A nanobody against ribosomal RNA methyltransferase B

An arginine stands on one helix of this target, with another arginine, a lysine and a histidine close by. Its side chain offers a binder both a positive tip to pair with and a greasy stem to lean against. The protein is ribosomal RNA small subunit methyltransferase B from Gammaproteobacteria, possibly just one domain of it, and the binder is a nanobody.

Target sequence: MWLRVNAQQNSVENYRTLLAEIGILAETSPHPQALRLASPTSVQKLPHFSEGVVTVQDLSAQWAAALLEPQNDEWILDACAAPGGKTTHILELAPQAKVIALDVEAHRLKRVEENLARLNQQAIIVCGDATKPEQWLAEIGQSAVKFDRILLDAPCSATGVIRRHPDIKWLRQETDIAQLTTLQKIF

Starting nanobody: QVQLAETGGGLVQPGGARTLSCAASESIIDFYVVGWYRQAPGKPRELVAEINTLGKIYYGDSLKGRFTISRDNAANTVNLQMNNLAPEDTALYYCNAQPDEDSDEGQYWGQGTQVTVSS

The two are predicted to dock like this:
């Protein structure tokens, strides 16, 4: 079970000490925010979980936001946002980024809302098909937006679009979203 | 590897009730979003109900009030109580488990249990 420590609220080392005080053993990793628990643990037992100090997220998924290198004031698309781990991670790294959290399944976007609220973060949440940006960009009043960065972590498409895995280094352009940067190399 | 087994399907008269049970091969309740989906012939699969790792319940739009989801952490089961069943509730009902976080681990599906409401 992997955790991400919210760098805006605590250090990995301090949080590891909090875990040890209650008998929870954790190991560090090369990723500066990641901790691996020795045994799976209920989130209700994790210190300050409801306050957004920690998130449950696999190590491979934590590298996605790190590789994205998000910057404040950038427009960033998370094209397969549910359940929101990557959306919230982007906003931990760049709190002033303009993030659109997109997913095709509307009920799963409620989980993104819950995670944003828990971490005291804000993003634009939209339900839509990542291959049809004109439709959902218009619905949110952002038809002129050009994304600086796009995170596309398959499988998110209901249309059978070829999926990408974060550890697979190949590029695919899914839409006419023109201002792609680092993530074009991932999809 | 999570394995899911559904029980409790069968024939039901209109207005009747039925409880479906989903047993998991591993302790899943604290680590997965668990729930029930259904698929009627010729229709897309739809959410019936789910429980997240914090115990928050989400029902499908048309099903609230007739169906109740519950979990038993000691038995490692997720149950669906269905009341006042109608012919439109006839479907194959699936148990689902999925990570509550971003994970390379995909979703797990049971094989499904048929509920048929006689017309």
């Amino acid at each position: 079970m992997w955790l991400r420590v919210n760098a805006q609220q605590n250090s990995v080392e301090n949080y590891r000490t909090l875990l040890a005080e209650i008998g929870i053993l954790a190991e560090t990793s090369p990723h500066p925010q990641a901790l691996r628990l020795a045994s799976p643990t209920s989130v209700q037992k994790l210190p300050h979980f409801s306050e957004g100090v920690v998130t449950v997220q696999d190590l491979s998924a934590q590298w996605a936001a790190a590789l994205l290198e998000p910057q404040n004031d950038e427009w960033i698309l998370d094209a397969c946002a549910a359940p929101g781990g990557k959306t919230t991670h982007i906003l931990e790294l760049a709190p002033q980024a303009k993030v659109i959290a997109l997913d095709v399944e509307a009920h799963r976007l409620k989980r993104v809302e819950e995670n944003l609220a828990r971490l005291n973060q804000q993003a634009i949440i939209v339900c839509g098909d990542a291959t049809k940006p004109e439709q959902w960009l218009a619905e949110i009043g952002q038809s002129a937006v050009k994304f600086d960065r796009i995170l596309l972590d398959a499988p998110c498409s209901a249309t059978g679009v070829i999926r990408r895995h974060p550890d697979i280094k190949w590029l695919r352009q899914e839409t006419d979203i023109a201002q792609l940067t680092t993530l074009q190399k991932i999809f | 590897q999570v394995q899911l087994a559904e029980t409790g399907g069968g024939l039901v008269q209109p207005g009747g009730a039925r409880t479906l049970s989903c047993a998991a091969s591993e302790s899943i309740i604290d680590f997965y979003v668990v729930g029930w989906y259904r698929q009627a012939p010729g229709k897309p699969r739809e959410l019936v109900a789910e429980i997240n790792t914090l115990g928050k319940i989400y029902y499908g739009d048309s099903l609230k009030g007739r169906f109740t989801i519950s979990r038993d952490n000691a038995a490692n089961t997720v149950n669906l109580q269905m009341n006042n069943l109608a012919p439109e509730d006839t479907a194959l009902y699936y148990c689902n488990a999925q990570p509550d976080e971003d994970s390379d681990e995909g979703q797990y599906w049971g094989q499904g249990t048929q509920v048929t409401v006689s017309s």

Every structure here is predicted, and every verdict comes from scoring those models, with nothing measured. Residues are numbered sequentially along each chain, without an antibody numbering scheme.

That arginine is the target's R111, and the starting nanobody meets it with V33, E50 and D100. CDR1 lies against the target's P40, T41 and S42, CDR2 reaches its F49, K110 and E114, and CDR3 runs past its Q57, D58 and K86. Each trial alters the parent sequence, meaning the best design up to that point.

The first trial combines N52T in CDR2 with Q98E in CDR3, and it is superior by the score. The binder's Q98 hydrogen bonds to the target's R108, whereas E98 forms salt bridges with both R108 and R111. Meanwhile T52 gives up the hydrogen bond that N52 makes to the target's E114, and the pose shifts. An acid between arginines is a plausible source of the gain, though the changes are not tested separately. Both go into the parent sequence.

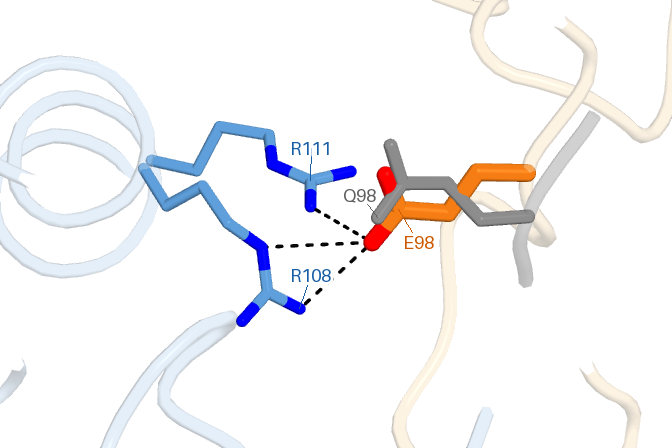
Q98E beside the target's R108 and R111, with the old side chain in gray, the new one in orange and target residues in blue. Here and below, any dashes link polar atoms that lie close in one sampled model; the text goes by what most predictions agree on, which may be fewer bonds.

Next, Y58E in CDR2 with S103N and D104R in CDR3 is predicted to be severely damaging. In the parent sequence, the binder's Y58 rests against the target's K110 and hydrogen bonds to E114, while its S103 and D104 hydrogen bond to the target's D58, and D104 also to S60. The variant cannot be placed reliably, so there are no new contacts to compare. An acid near the target's E114 or a bulky arginine in the loop could be at fault, but neither can be singled out.

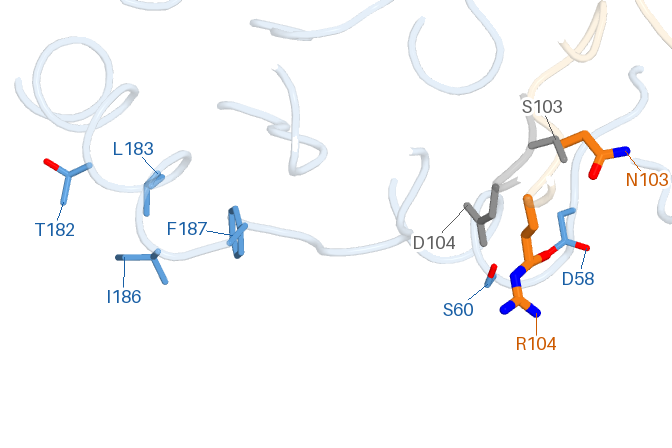
D104R and S103N, with target residues including D58 and S60.

D104E alone leaves the score about where it was. The glutamate keeps the backbone hydrogen bond to the target's D58 and the hydrogen bond to S60, and its charge no longer sits so close to D58. Easing that repulsion brings no evident benefit, and the parent sequence keeps D104.

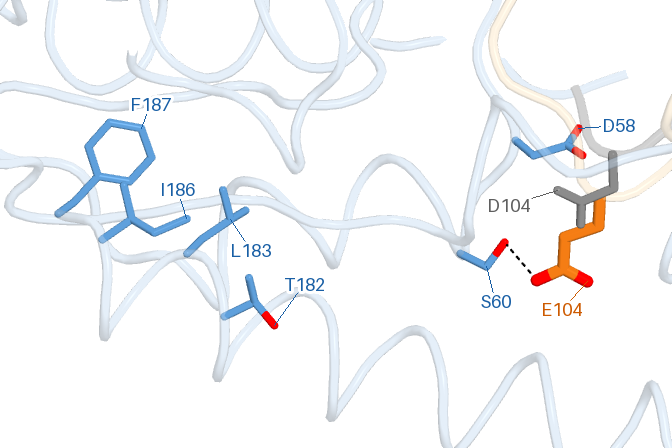
D104E, with target residues including D58 and S60.

The same lengthening elsewhere in CDR3, D100E, is inferior by the score. In the current parent sequence D100 only grazes the target's R111, and E100 finds no lasting partner. So small a loss hardly explains the result, although the shorter acid may suit the shape of the loop better.

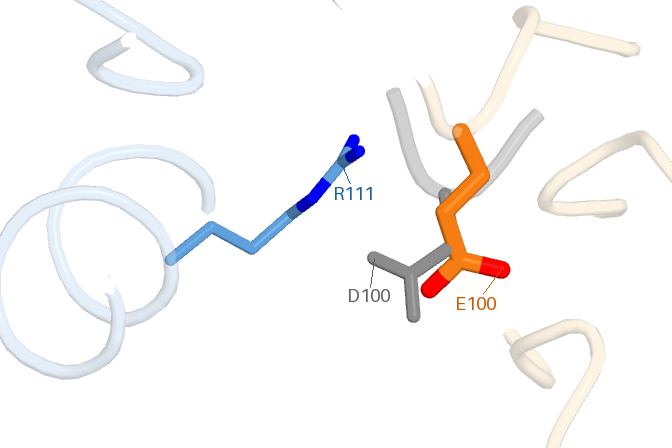
D100E near the target's R111.

In CDR1, F31W is predicted to be damaging. The phenylalanine lies against the target's P40 and T41, while the tryptophan keeps P40 but trades T41 for M1. The larger ring probably fits this loop surface less well, and the change is dropped.

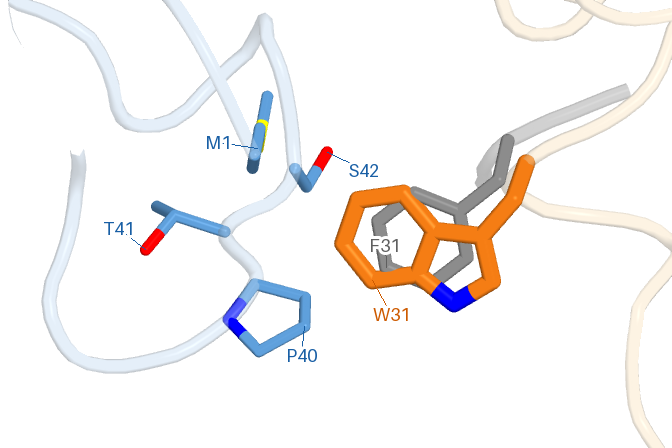
F31W with the target's M1, P40, T41 and S42.

The following trial brings together F31L, K56N and P99R, and the set is predicted to be advantageous. The binder's L31 covers the target's P40 and T41 just as phenylalanine does. In CDR2, N56 stays against the target's E114, with a hydrogen bond replacing the lysine's salt bridge. In CDR3, R99 only brushes the target's R111, like the proline before it. Elsewhere, the binder's D102 loses touch with the target's G85, and D104 loses its hydrogen bonds to D58 and S60. These contacts do not account for the gain or assign it to any one change. All three are carried forward.

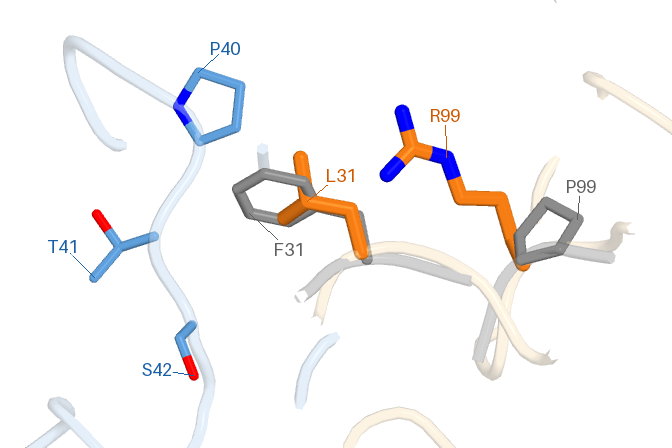
F31L and P99R, with the target's P40, T41 and S42.

D104A is predicted to be tolerated, with no real movement in the score. Alanine removes a negative charge from beside the target's D58 and makes only faint contact there, while the binder's D102 now sits near another target acid, D153. Taken with D104E, this suggests that the aspartate at 104 contributes little. The parent sequence stays as it is.

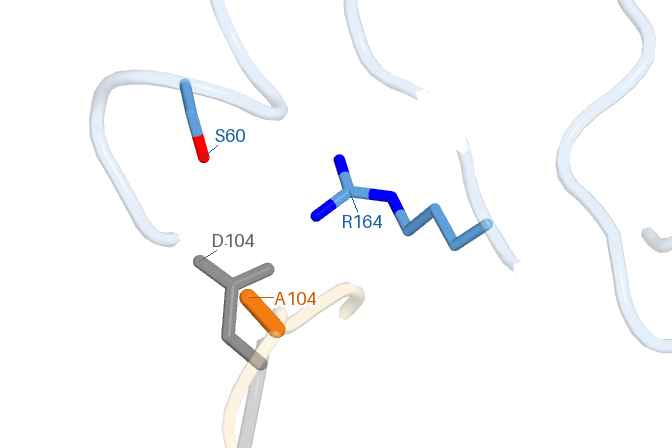
D104A with the target's S60 and R164.

V33N in CDR1, E50F in CDR2 and S103L in CDR3 together prove far inferior by the score. Beforehand, the binder's V33 leans on the target's R111, E50 forms a salt bridge with it, and S103 lightly touches the target's D58. Afterwards, the prediction settles on no dependable arrangement. Removing both a nonpolar neighbor and a charge partner from R111 is a likely cause, though leucine beside an aspartate may also cost something.

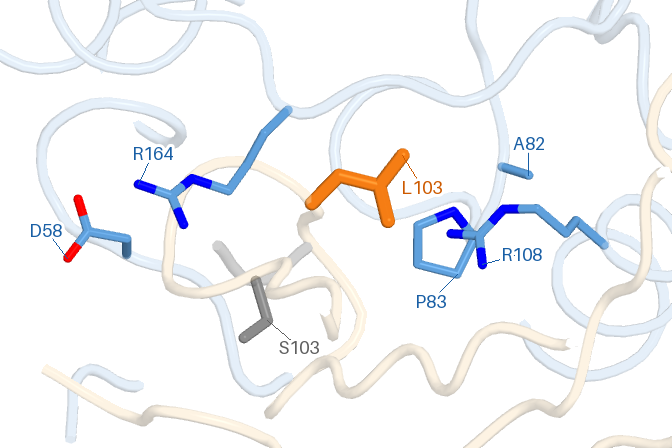
S103L with the target's D58, A82, P83, R108 and R164.

Y58H, a single change in CDR2, is superior by the score. In this parent sequence the tyrosine lies against the target's K110 but has no hydrogen bond to E114. Histidine keeps the K110 contact and makes that bond, perhaps because its smaller ring puts a donor at a better distance. CDR3 adjusts too: the binder's D104 regains its backbone bond to the target's D58, while D102 loses hydrogen bonds to the target's Q57 and the K86 backbone. H58 joins the parent sequence.

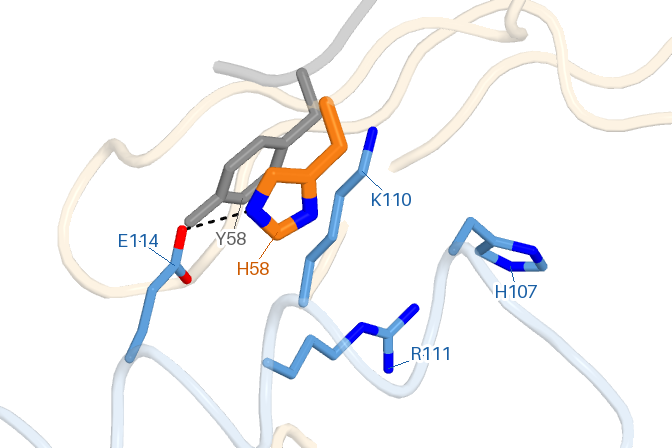
Y58H with the target's H107, K110, R111 and E114.

I29V in CDR1 is predicted to be highly damaging. The isoleucine has no consistent target contact and the valine just skims the target's S42, yet the pose moves. The binder's L31 leaves the target's P40 and T41, and E101 leaves its V56. New hydrogen bonds from the binder's Y32 and E101 to the target's N115, and contact between binder T53 and target V43, evidently do not compensate. I29 may support CDR1 from within, so that one missing methyl group matters.

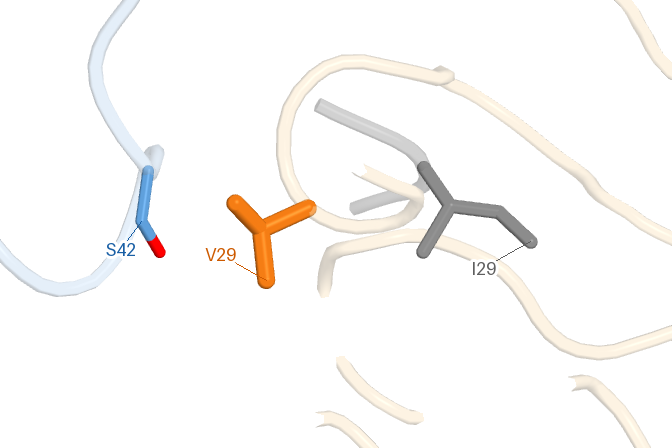
I29V near the target's S42, with the old binder laid onto the new pose.

E101P with E105G, both in CDR3, scores about level with the parent sequence. The binder's E101 rests on the target's V56 and Q57, with its charge close to D58. Proline instead lies against the target's T55, P83, G84 and G85, making a backbone hydrogen bond with G85, and position 105 has no stable contact either way. In the shifted pose, the binder's I28 and D30 reach the target's S42 and L54 moves from V43 to R118, while L31 leaves P40 and T41. Gains and losses appear to cancel, and neither change is kept.

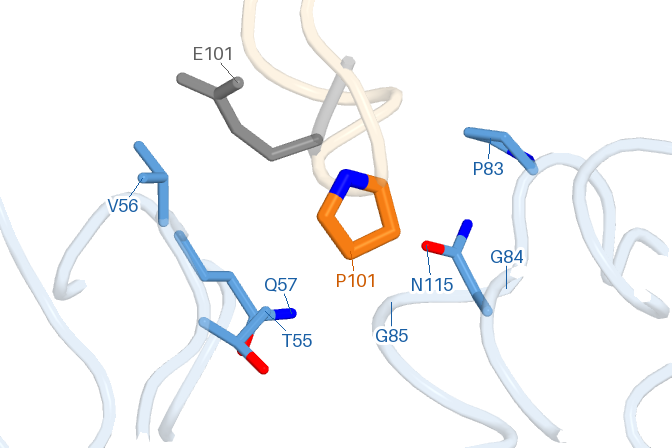
E101P with target residues including T55, V56, Q57, P83, G84 and G85.

Pairing N56G with E98S gives a design that is far inferior by the score. Glycine has no side chain to continue N56's hydrogen bond and close fit with the target's E114. Serine gives up E98's salt bridges to the target's R108 and R111, retaining only a light touch on R111. Both changes weaken the hold on the same helix, and either could account for much of the drop.

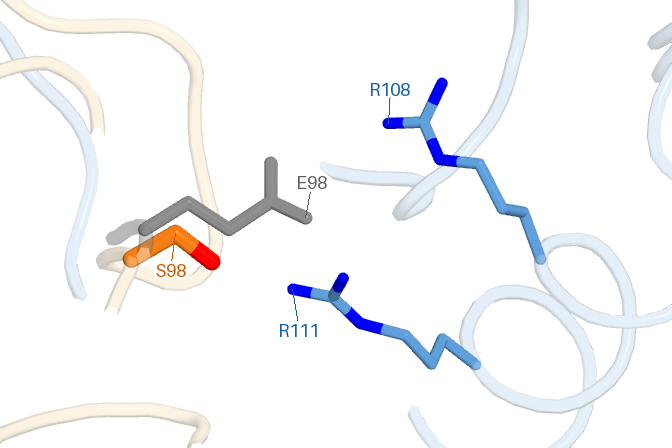
E98S with the target's R108 and R111.

I29V and E101P, now tried together, are predicted to be severely damaging. V29 again skims the target's S42, the pose shifts, and the binder's L31 comes away from P40 and T41. P101 keeps the glutamate's contact with the target's V56 but loses Q57. Since I29V does comparable harm alone, and E101P is tolerated alongside E105G, the valine is the likelier cause.

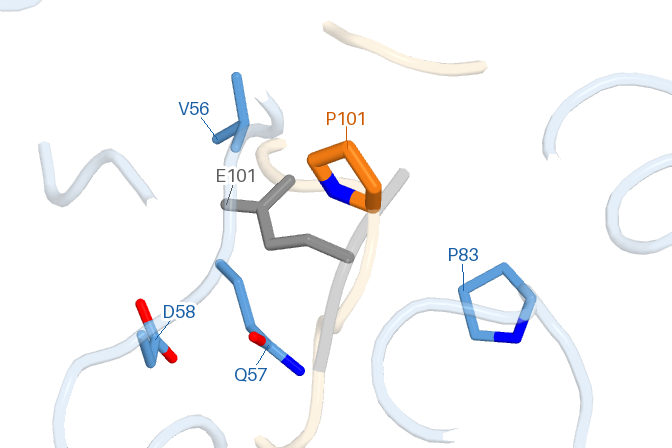
E101P with the target's V56, Q57, D58 and P83.

T53M and L54M in CDR2, combined with E101N, are predicted to be tolerated, neither gaining nor losing ground. The binder's T53 only grazes the target's V43 and Q44, whereas M53 settles against its V43 and V56. M54 keeps the leucine's contact with the target's F49 but lets go of V43. N101 stays against the target's V56 and hydrogen bonds to the backbone of V56 and G85, without placing a charge near D58. The contacts seem to be redistributed more than improved, and the parent sequence is unchanged.

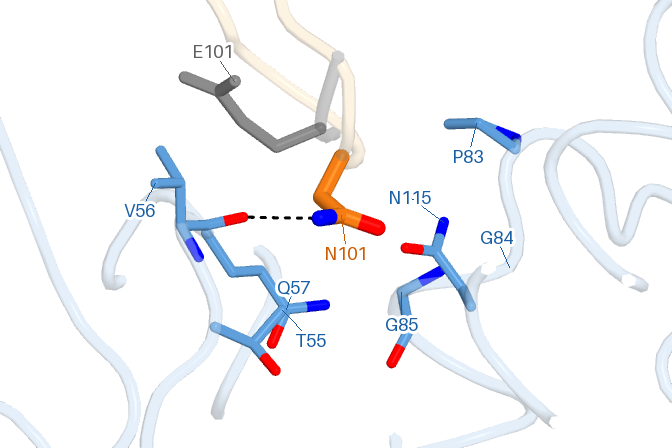
E101N with target residues including V56, Q57 and G85.

D102F in CDR3 is inferior by the score. The aspartate sits against the target's K86 and forms a salt bridge with it, despite the like charge of D153 nearby. Phenylalanine loses K86 and makes only glancing contact with the target's D58. The binder's E101 also moves away from D58, but the lost salt bridge appears to outweigh the relief from repulsion.

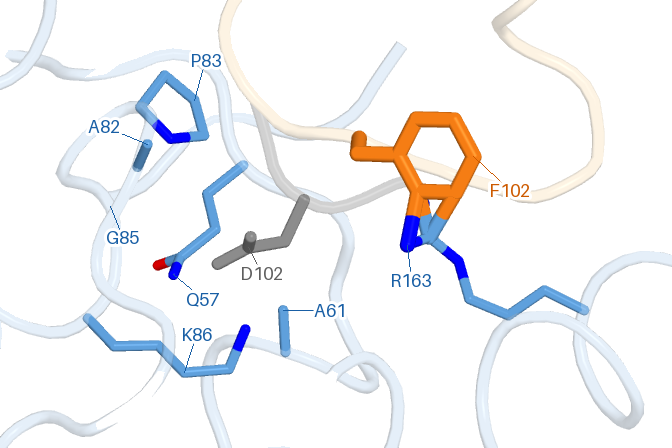
D102F with target residues including Q57, G85 and K86.

The best design overall is the one reached with Y58H, which carries F31L, N52T, K56N, Y58H, Q98E and P99R. It is far superior to the start by the score, and its predicted interface is moderately confident.

Final nanobody: QVQLAETGGGLVQPGGARTLSCAASESIIDLYVVGWYRQAPGKPRELVAEITTLGNIHYGDSLKGRFTISRDNAANTVNLQMNNLAPEDTALYYCNAERDEDSDEGQYWGQGTQVTVSS

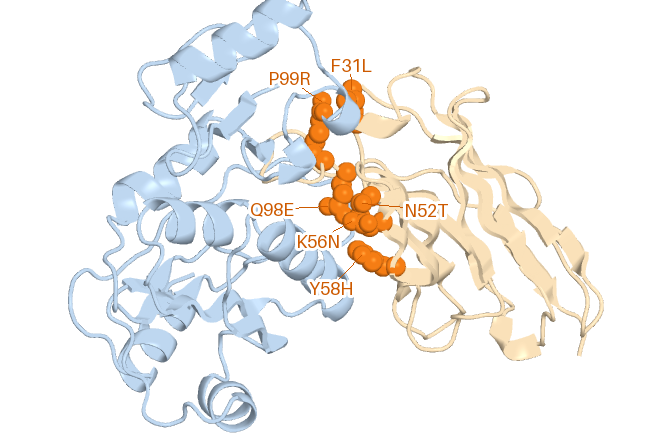
The whole final complex, with the target in pale blue, the binder in pale orange and side chains that differ from the start as orange spheres.

The predictions favor a binder that meets the target's positive charges with acids: E98 for R108 and R111, E50 for R111, and D102 for K86. Along the same helix as those arginines, they favor nonpolar V33 and L47 against the target's R111 and H107, with hydrogen bonding side chains, N56 and H58, facing its E114. The support is most direct for binder positions 58 and 102, which were changed alone. Medium-sized hydrophobic residues suit the remaining patches, with binder L31 on the target's P40 and T41, and L54 on its V43 and F49.

Binder positions 101 and 104, near the target's D58, look more forgiving. The models argue against tryptophan at 31, lengthening D100, an aromatic ring in place of D102, and combinations that strip away the partners of the target's R111. They also favor leaving the binder's I29 intact, even though it makes no lasting contact with the target.